Side-chain replacements in a minibinder against a Flavobacterium glycoside hydrolase

The target is a glycoside hydrolase family 19 catalytic domain-containing protein from Flavobacterium.

Target sequence: MINRKFFFDQARITLFGGGFNAKQVNGLTTILEEWDKNYSHNDDRWLAYMLGTAHHETGRTMQPIEEWGKGKGRPYASRLKMSKDKNKKNIPYTDTTEVFYGRGFVQLTWYENYDKAGKKLNQDFLHNAAGVMEINNATKIMFYGMTEGWFTGAKLSNYFNSTTGDWKNARKIINGLDKWDLIKDHALKYYAALSHTV

Starting binder: MTKKEIYKKMVEAARELAKVIAEKKDPDALEQFEKQYKELLGDNGSVYTLTRAFEKLMDLAKNLGISVEEYKDIRKEFNDLLKEYKAQ

A model of the two together, with the target as the first chain:
Amino acid sequence: MINRKFFFDQARITLFGGGFNAKQVNGLTTILEEWDKNYSHNDDRWLAYMLGTAHHETGRTMQPIEEWGKGKGRPYASRLKMSKDKNKKNIPYTDTTEVFYGRGFVQLTWYENYDKAGKKLNQDFLHNAAGVMEINNATKIMFYGMTEGWFTGAKLSNYFNSTTGDWKNARKIINGLDKWDLIKDHALKYYAALSHTV
Amino acid sequence: MTKKEIYKKMVEAARELAKVIAEKKDPDALEQFEKQYKELLGDNGSVYTLTRAFEKLMDLAKNLGISVEEYKDIRKEFNDLLKEYKAQ
């Protein structure tokens, strides 16, 4: 079980410049509660890496955020589905007026991912895209997406298990290797903050 | 200047970038900046968070095809303020 006092005391110093605001505490607490409830028997490096990823993606606010510009200039802002065949153009959708730009802790993007999240959480995100911004929804989407490989096919168990601890290539769960070293640094500091139990 | 004063000037530089984006390509960019800034950063927010926000605004400008010439002076001002902030 996570020692919450030790976690917050250490993270405050090493990751948050000596202090928290109420929204940062709320975001961290929500993530830790999801872990304790549904993932506590998994490798603690998974939690550390997810926290490091959320830290980077939200600019340390630890709150779900919307993509700046709401995807303007990107295909998913033109009501296009993602083409899974690189030789074919993106396919339009007409069953909803919603636009599926980046939202949440890990910037959930594209029609197909919002549809998958909705089915997983038993909510209709295709007709209520803003619903992924609710902090419990954003938390569950991050956990499912990173443990089940929703974004790239790569998942936490590929990089952190009984034989492997690959803090660099775990970036591939979300993207290529952009900013892998910064995210690794965050994740290792979170891992140290998770080192004490109650 | 104090770190707090430098931080406030950095916020104004980021706001000016959001204004350039709003005037050129995305009329909603300033409102989105103000909403997310007020909800997430506040007056005593983190320079780390603000720097990440500024980087994201520059990425948006690039994605919208706004020429660097339209914001290079703002970028320089932000970067100079960040350097001064770190030197305190």
């Amino acid at each position: 079980m996570i020692n919450r006092k030790f976690f917050f005391d250490q993270a405050r110093i090493t990751l948050f410049g000596g202090g928290f605001n109420a929204k940062q505490v709320n975001g961290l607490t929500t993530i830790l509660e999801e872990w304790d409830k549904n993932y506590s028997h998994n490798d603690d490096r998974w939690l550390a890496y997810m926290l490091g990823t959320a830290h980077h993606e939200t600019g340390r606010t630890m709150q779900p955020i919307e993509e700046w510009g709401k995807g303007k200039g990107r295909p998913y802002a033109s009501r296009l589905k993602m083409s899974k065949d690189k030789n074919k153009k993106n396919i339009p959708y007409t069953d909803t007026t919603e636009v599926f730009y980046g939202r949440g802790f890990v910037q959930l993007t594209w029609y197909e991912n919002y549809d998958k999240a909705g089915k997983k959480l038993n909510q209709d995100f295709l007709h209520n895209a803003a619903g992924v911004m609710e902090i419990n929804n954003a938390t569950k989407i991050m956990f499912y997406g990173m443990t089940e490989g929703w974004f790239t096919g790569a998942k936490l168990s590929n990089y952190f298990n009984s034989t492997t601890g690959d803090w660099k290539n775990a970036r591939k769960i979300i993207n290529g290797l952009d900013k892998w070293d910064l995210i690794k640094d965050h994740a290792l500091k979170y891992y140290a903050a998770l080192s004490h139990t109650v | 200047m104090t770190k707090k004063e430098i931080y406030k000037k950095m916020v104004e530089a980021a706001r000016e970038l959001a204004k350039v984006i709003a005037e050129k390509k995305d009329p909603d960019a300033l409102e989105q900046f103000e909403k997310q800034y007020k909800e997430l950063l506040g007056d005593n927010g983190s320079v780390y968070t603000l720097t990440r926000a500024f980087e994201k605004l520059m990425d948006l400008a690039k994605n919208l095809g706004i020429s660097v010439e339209e914001y290079k002076d703002i970028r320089k001002e932000f970067n100079d303020l960040l350097k001064e902030y770190k030197a305190q």

All structures, and all verdicts on whether binding strengthens, weakens or holds, are computed rather than measured.

1. Y48D replaces a tyrosine in binder helix 3 that lies against target His55, Gly59 and Arg60 and hydrogen-bonds to His186. Predicted affinity is about the same, so the start remains the running best. Asp48 only grazes target Leu182, but binder Arg52 gains a salt bridge to target Glu57, which may offset the loss.

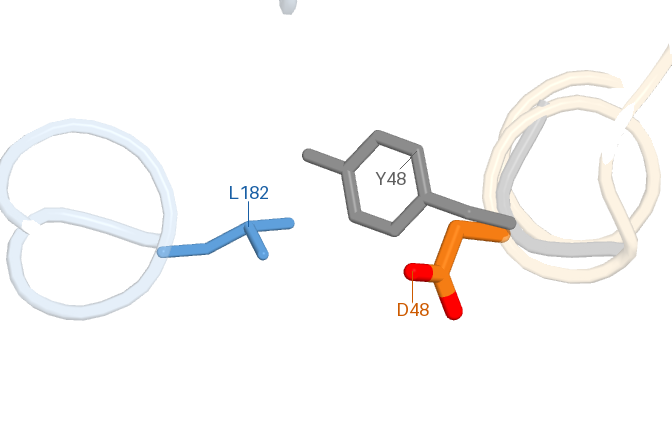
Y48D near target Leu182, with the old binder laid onto the new pose, the old side chain gray, the new one orange and the target blue. Dashes in these pictures mark polar contacts in a single prediction; the discussion ignores those that don't recur across predictions.

2. R52F changes a helix 3 arginine that hydrogen-bonds to target His56, touches Gly59 and sits near Lys179. Predicted affinity increases sharply, and this mutant becomes the running best. Phe52 rests on target Glu57, Thr58, Gly59 and Ile65, while binder Ala53 and Asn63 now meet target Trp68 and Arg74, respectively. Broader packing and relief of repulsion from Lys179 probably outweigh the lost hydrogen bond.

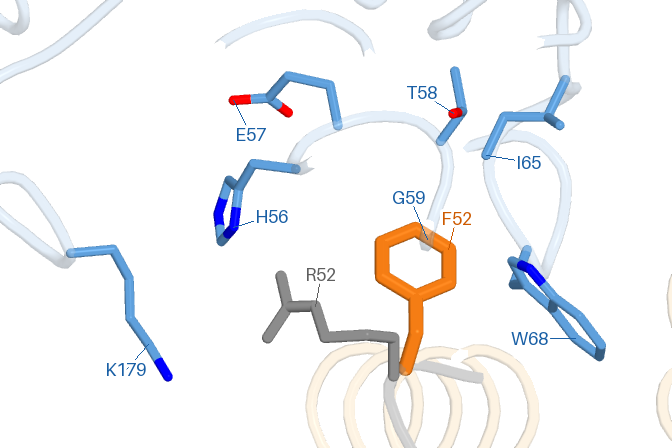
R52F with target His56, Glu57, Thr58, Gly59, Ile65 and Lys179.

3. Y48W enlarges the ring that contacts target His55, Gly59, Arg60 and His186. Predicted affinity decreases. Trp48 keeps only Arg60, suggesting that the indole cannot reproduce the fit of tyrosine or its hydrogen bond to His186.

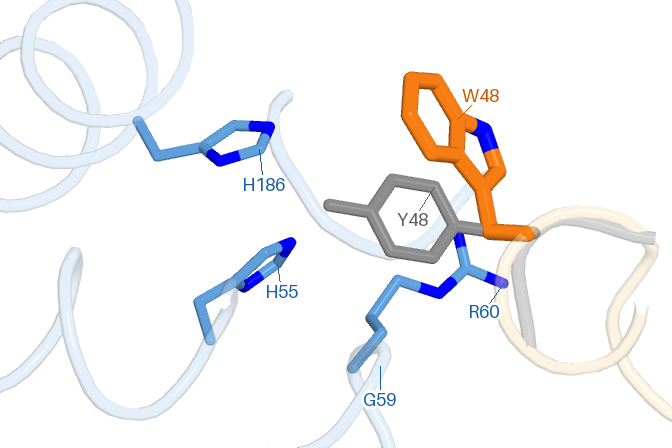
Y48W with target His55, Gly59, Arg60 and His186.

4. L40Y and Y48D together replace a helix 2 leucine touching target Thr61 and the tyrosine bonded to target His186. With predicted affinity essentially unchanged, neither is kept. Tyr40 reaches target Lys23 as well as Thr61, and Asp48 forms a salt bridge with target Arg60. These contacts may balance the lost ring, though their contributions cannot be separated.

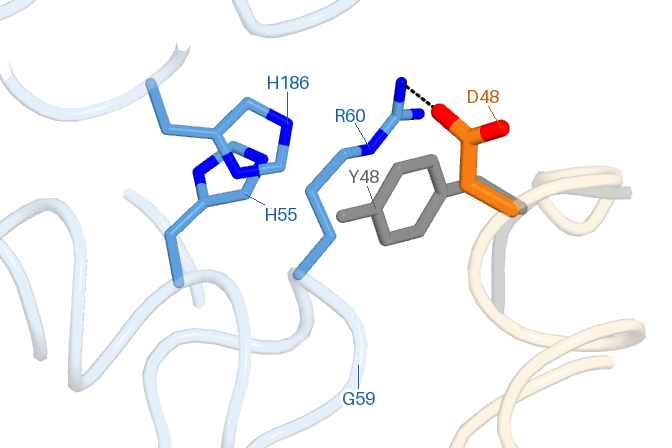
Y48D in the double mutant, with target His55, Gly59, Arg60 and His186.

5. Q36L replaces a helix 2 glutamine that hydrogen-bonds to the backbone of target Glu66 and leans on Trp68. The mutant has lower predicted affinity. Leu36 still touches Trp68, so it seems to give up a hydrogen bond without adding enough packing in return.

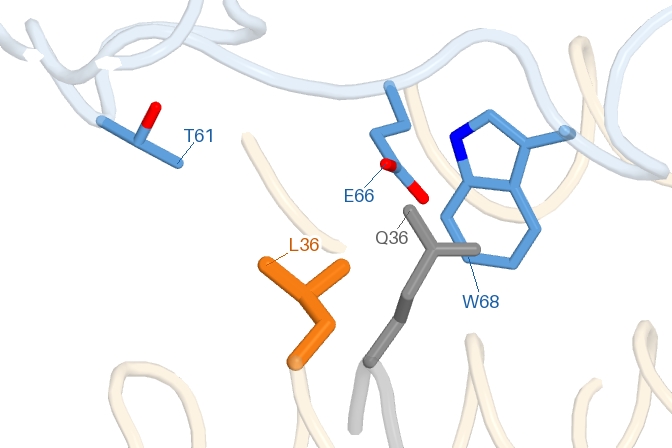
Q36L with target Thr61, Glu66 and Trp68.

6. Q32I and L40N both alter helix 2, where Gln32 bonds to the backbone of target Gly69 and Leu40 touches target Thr61. Predicted affinity increases, and both replacements join Phe52 in the running best. Ile32 lies against target Trp68, while Asn40 retains the Thr61 contact. Extra nonpolar cover for the indole is a plausible cause, but neither replacement is tested alone.

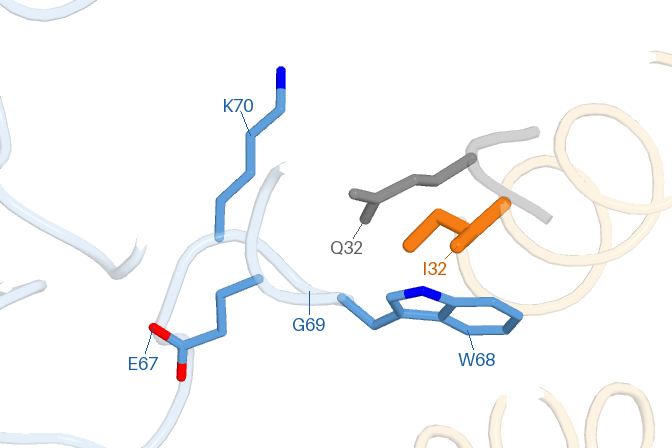
Q32I with target Glu67, Trp68, Gly69 and Lys70.

7. F33Y adds a hydroxyl to a helix 2 ring that rests on target Trp68. Predicted affinity falls. Tyr33 has the same partner, so the contacts offer no explanation; the hydroxyl may be costly to bury.

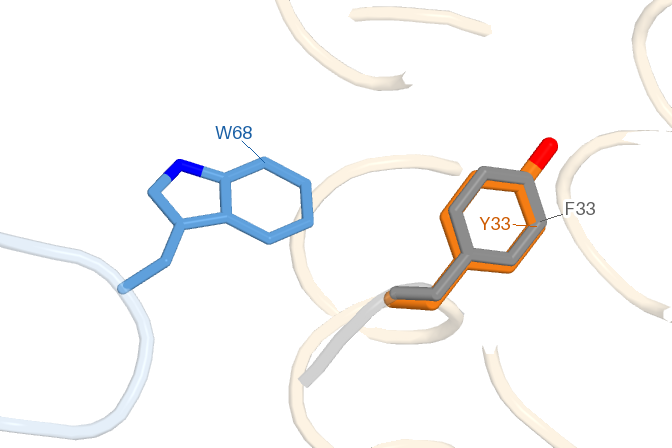
F33Y beside target Trp68.

8. F52T and L60A shrink two helix 3 residues, the phenylalanine on target Glu57, Thr58, Gly59 and Ile65 and the leucine on target Gly69. Predicted affinity decreases steeply. The binder can no longer be placed reliably, so new contacts cannot be read. Lost packing is a likely cause, at either position or both.

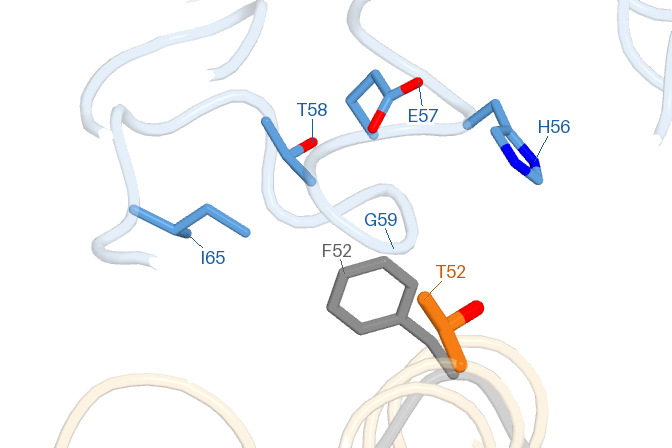
F52T with target Glu57, Thr58, Gly59 and Ile65.

9. L57W puts a large ring in place of a helix 3 leucine that contacts target Trp68. The result is a decrease in predicted affinity. Trp57 touches target Trp68 and Gly69, but binder Ile32 and Phe33 lose Trp68, and binder Asn40 shifts onto it from target Thr61. The added bulk appears to displace its neighbors.

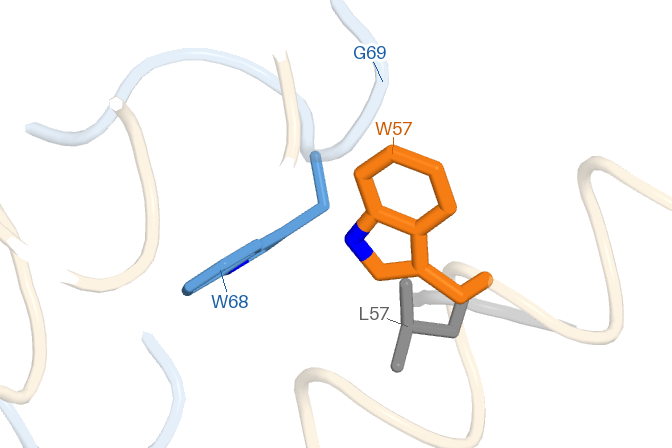
L57W with target Trp68 and Gly69.

10. Y48D, now made alone on the running best from mutant 6, removes the ring against target His55, Gly59, Arg60 and His186. Predicted affinity decreases. Asp48 barely reaches Arg60. Unlike the earlier Asp48 mutants, this binder has neither Arg52 nor Tyr40, which may have compensated before.

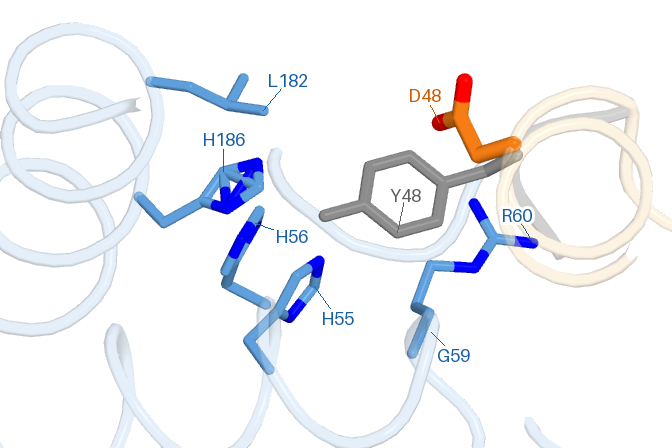
Y48D with target His55, Gly59, Arg60, Leu182 and His186.

11. S46Q lengthens a binder loop serine that hydrogen-bonds to target Arg60. A large drop in predicted affinity follows. Gln46 keeps the bond and adds packing against Arg60, so the contacts do not account for this. Perhaps the loop leading into helix 3 needs a small residue.

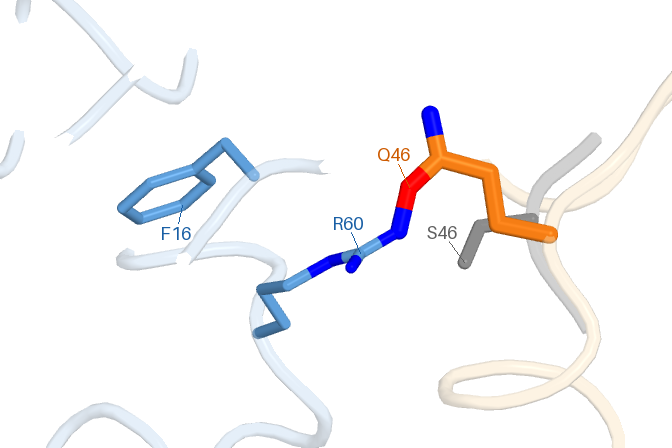
S46Q with target Phe16 and Arg60.

12. N40D turns the helix 2 amide touching target Thr61 into a carboxylate. Predicted affinity decreases greatly. Asp40 finds no stable partner, and the salt bridge from binder Asp28 to target Lys72 disappears. Since leucine, tyrosine and asparagine all maintain contact here, charge is a likelier problem than size.

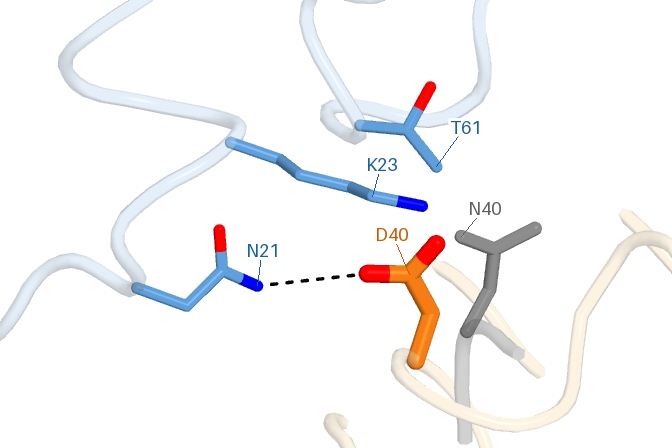
N40D with target Asn21, Lys23 and Thr61.

13. Y48E puts glutamate where tyrosine meets target His55, Gly59, Arg60 and His186. Predicted affinity holds about level, and the running best keeps tyrosine. Glu48 hydrogen-bonds to both histidines and forms a salt bridge with Arg60. Being one methylene longer than aspartate probably lets it reach enough polar partners to stand in for the ring.

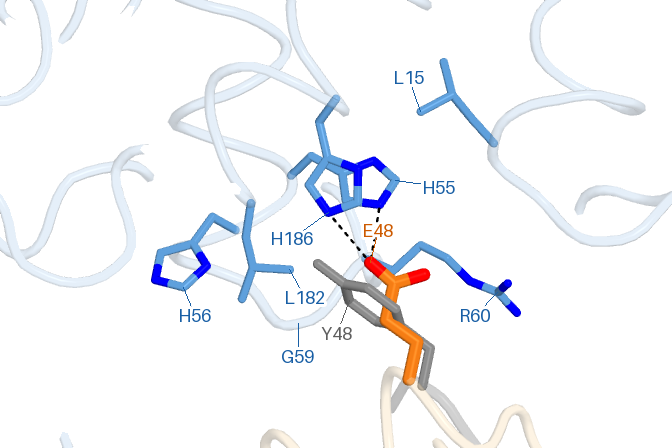
Y48E with target His55, Arg60 and His186.

14. L57K introduces a charge at the helix 3 leucine against target Trp68. Predicted affinity drops sharply. Lys57 still touches the indole, but binder Phe33 and Ala53 lose it, and binder Asp28 loses its salt bridge to target Lys72. A charged group likely disrupts this nonpolar cluster.

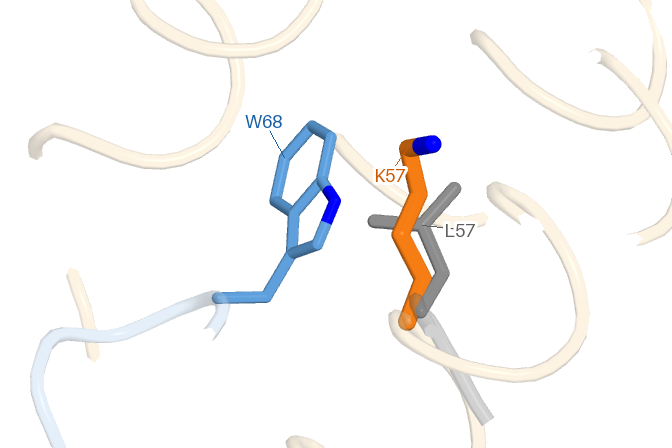
L57K beside target Trp68.

15. A53G and L64H replace helix 3 residues touching target Trp68 and Lys72, respectively. Together they decrease predicted affinity. Gly53 scarcely reaches Trp68, His64 stays on Lys72, and binder Leu60 loses target Gly69. Glycine may cost both packing and helix stability, although the histidine could also contribute.

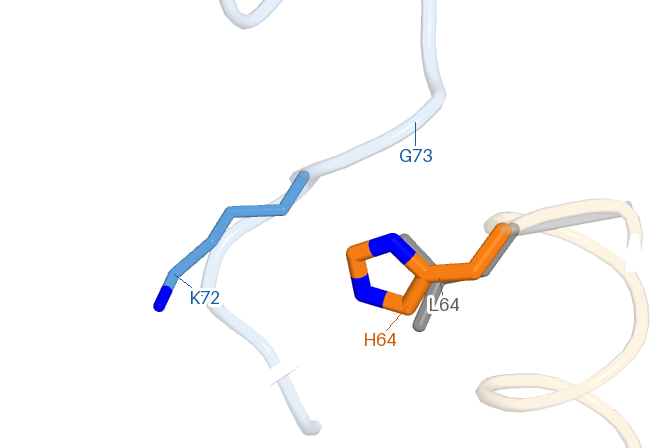
L64H with target Lys72 and Gly73.

16. Q36F replaces the helix 2 glutamine, which in the running best touches target Trp68 but no longer bonds to Glu66. Predicted affinity increases, making this mutant the running best. Phe36 spans target Thr61 and Trp68; binder Leu60 regains Trp68, while binder Phe52 loses target Ile65. The ring probably fills space that leucine did not in mutant 5, and this time there is no hydrogen bond to forfeit.

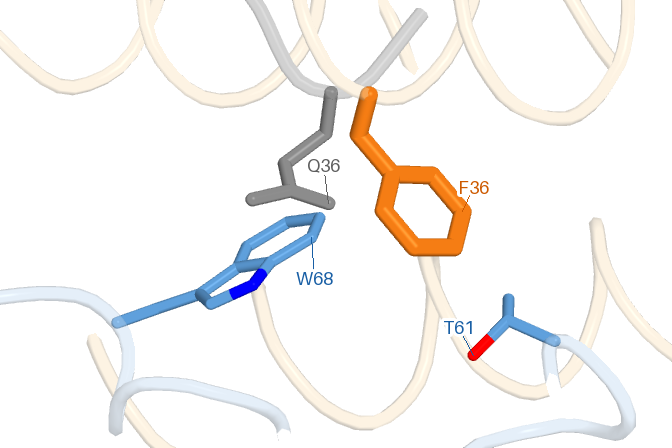
Q36F with target Thr61 and Trp68.

17. F52K puts a positive charge in place of the helix 3 ring on target Glu57, Thr58 and Gly59. Predicted affinity is far lower. Lys52 retains only Gly59 and sits near target Lys179, much as the starting arginine does, again suggesting sparse packing and charge repulsion.

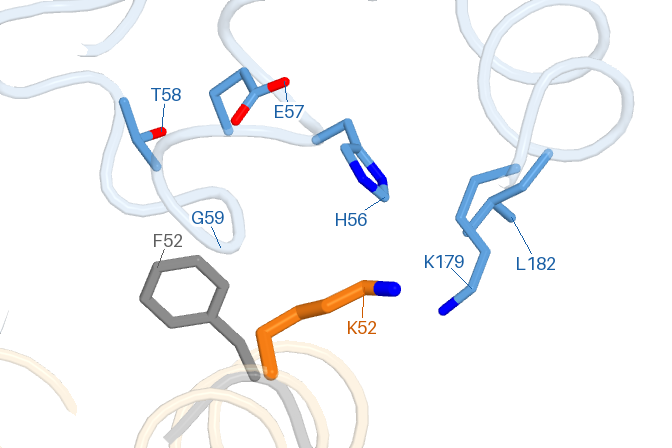
F52K with target Glu57, Thr58, Gly59 and Lys179.

The best design overall is mutant 16, which carries Q32I, Q36F, L40N and R52F. Its interface is modelled with confidence, and its predicted affinity is far above that of the start.

Final binder: MTKKEIYKKMVEAARELAKVIAEKKDPDALEIFEKFYKENLGDNGSVYTLTFAFEKLMDLAKNLGISVEEYKDIRKEFNDLLKEYKAQ

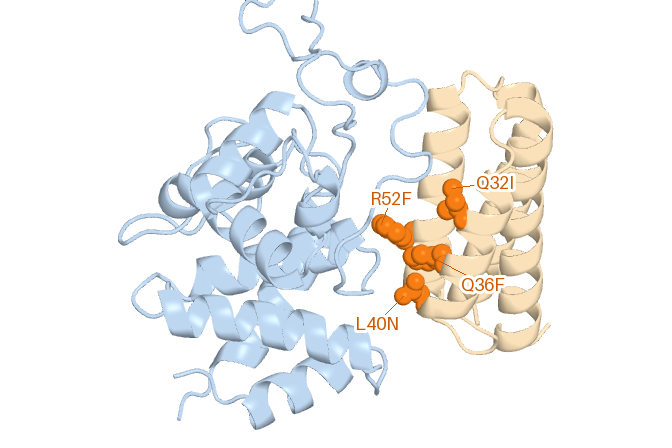
The final complex, with the target pale blue, the binder pale orange and the side chains that differ from the start as orange spheres.

The predictions favor a binder that surrounds target Trp68 with closely fitted, largely nonpolar surface, supplied here by Ile32 and Phe36 in helix 2 and Ala53, Lys56, Leu57 and Leu60 in helix 3. They also favor phenylalanine at binder position 52, against target Glu57 to Gly59. Near target Arg60 and His186, the binder does best with serine at 46 and either tyrosine or glutamate at 48, while a neutral residue at 40 suits target Thr61.

On the binder, the predictions argue against positive charge at 52, aspartate at 40, lysine or tryptophan at 57, tyrosine at 33, leucine at 36 and glutamine at 46. At 48, tryptophan is disfavored, and aspartate is tolerated only in some sequence backgrounds.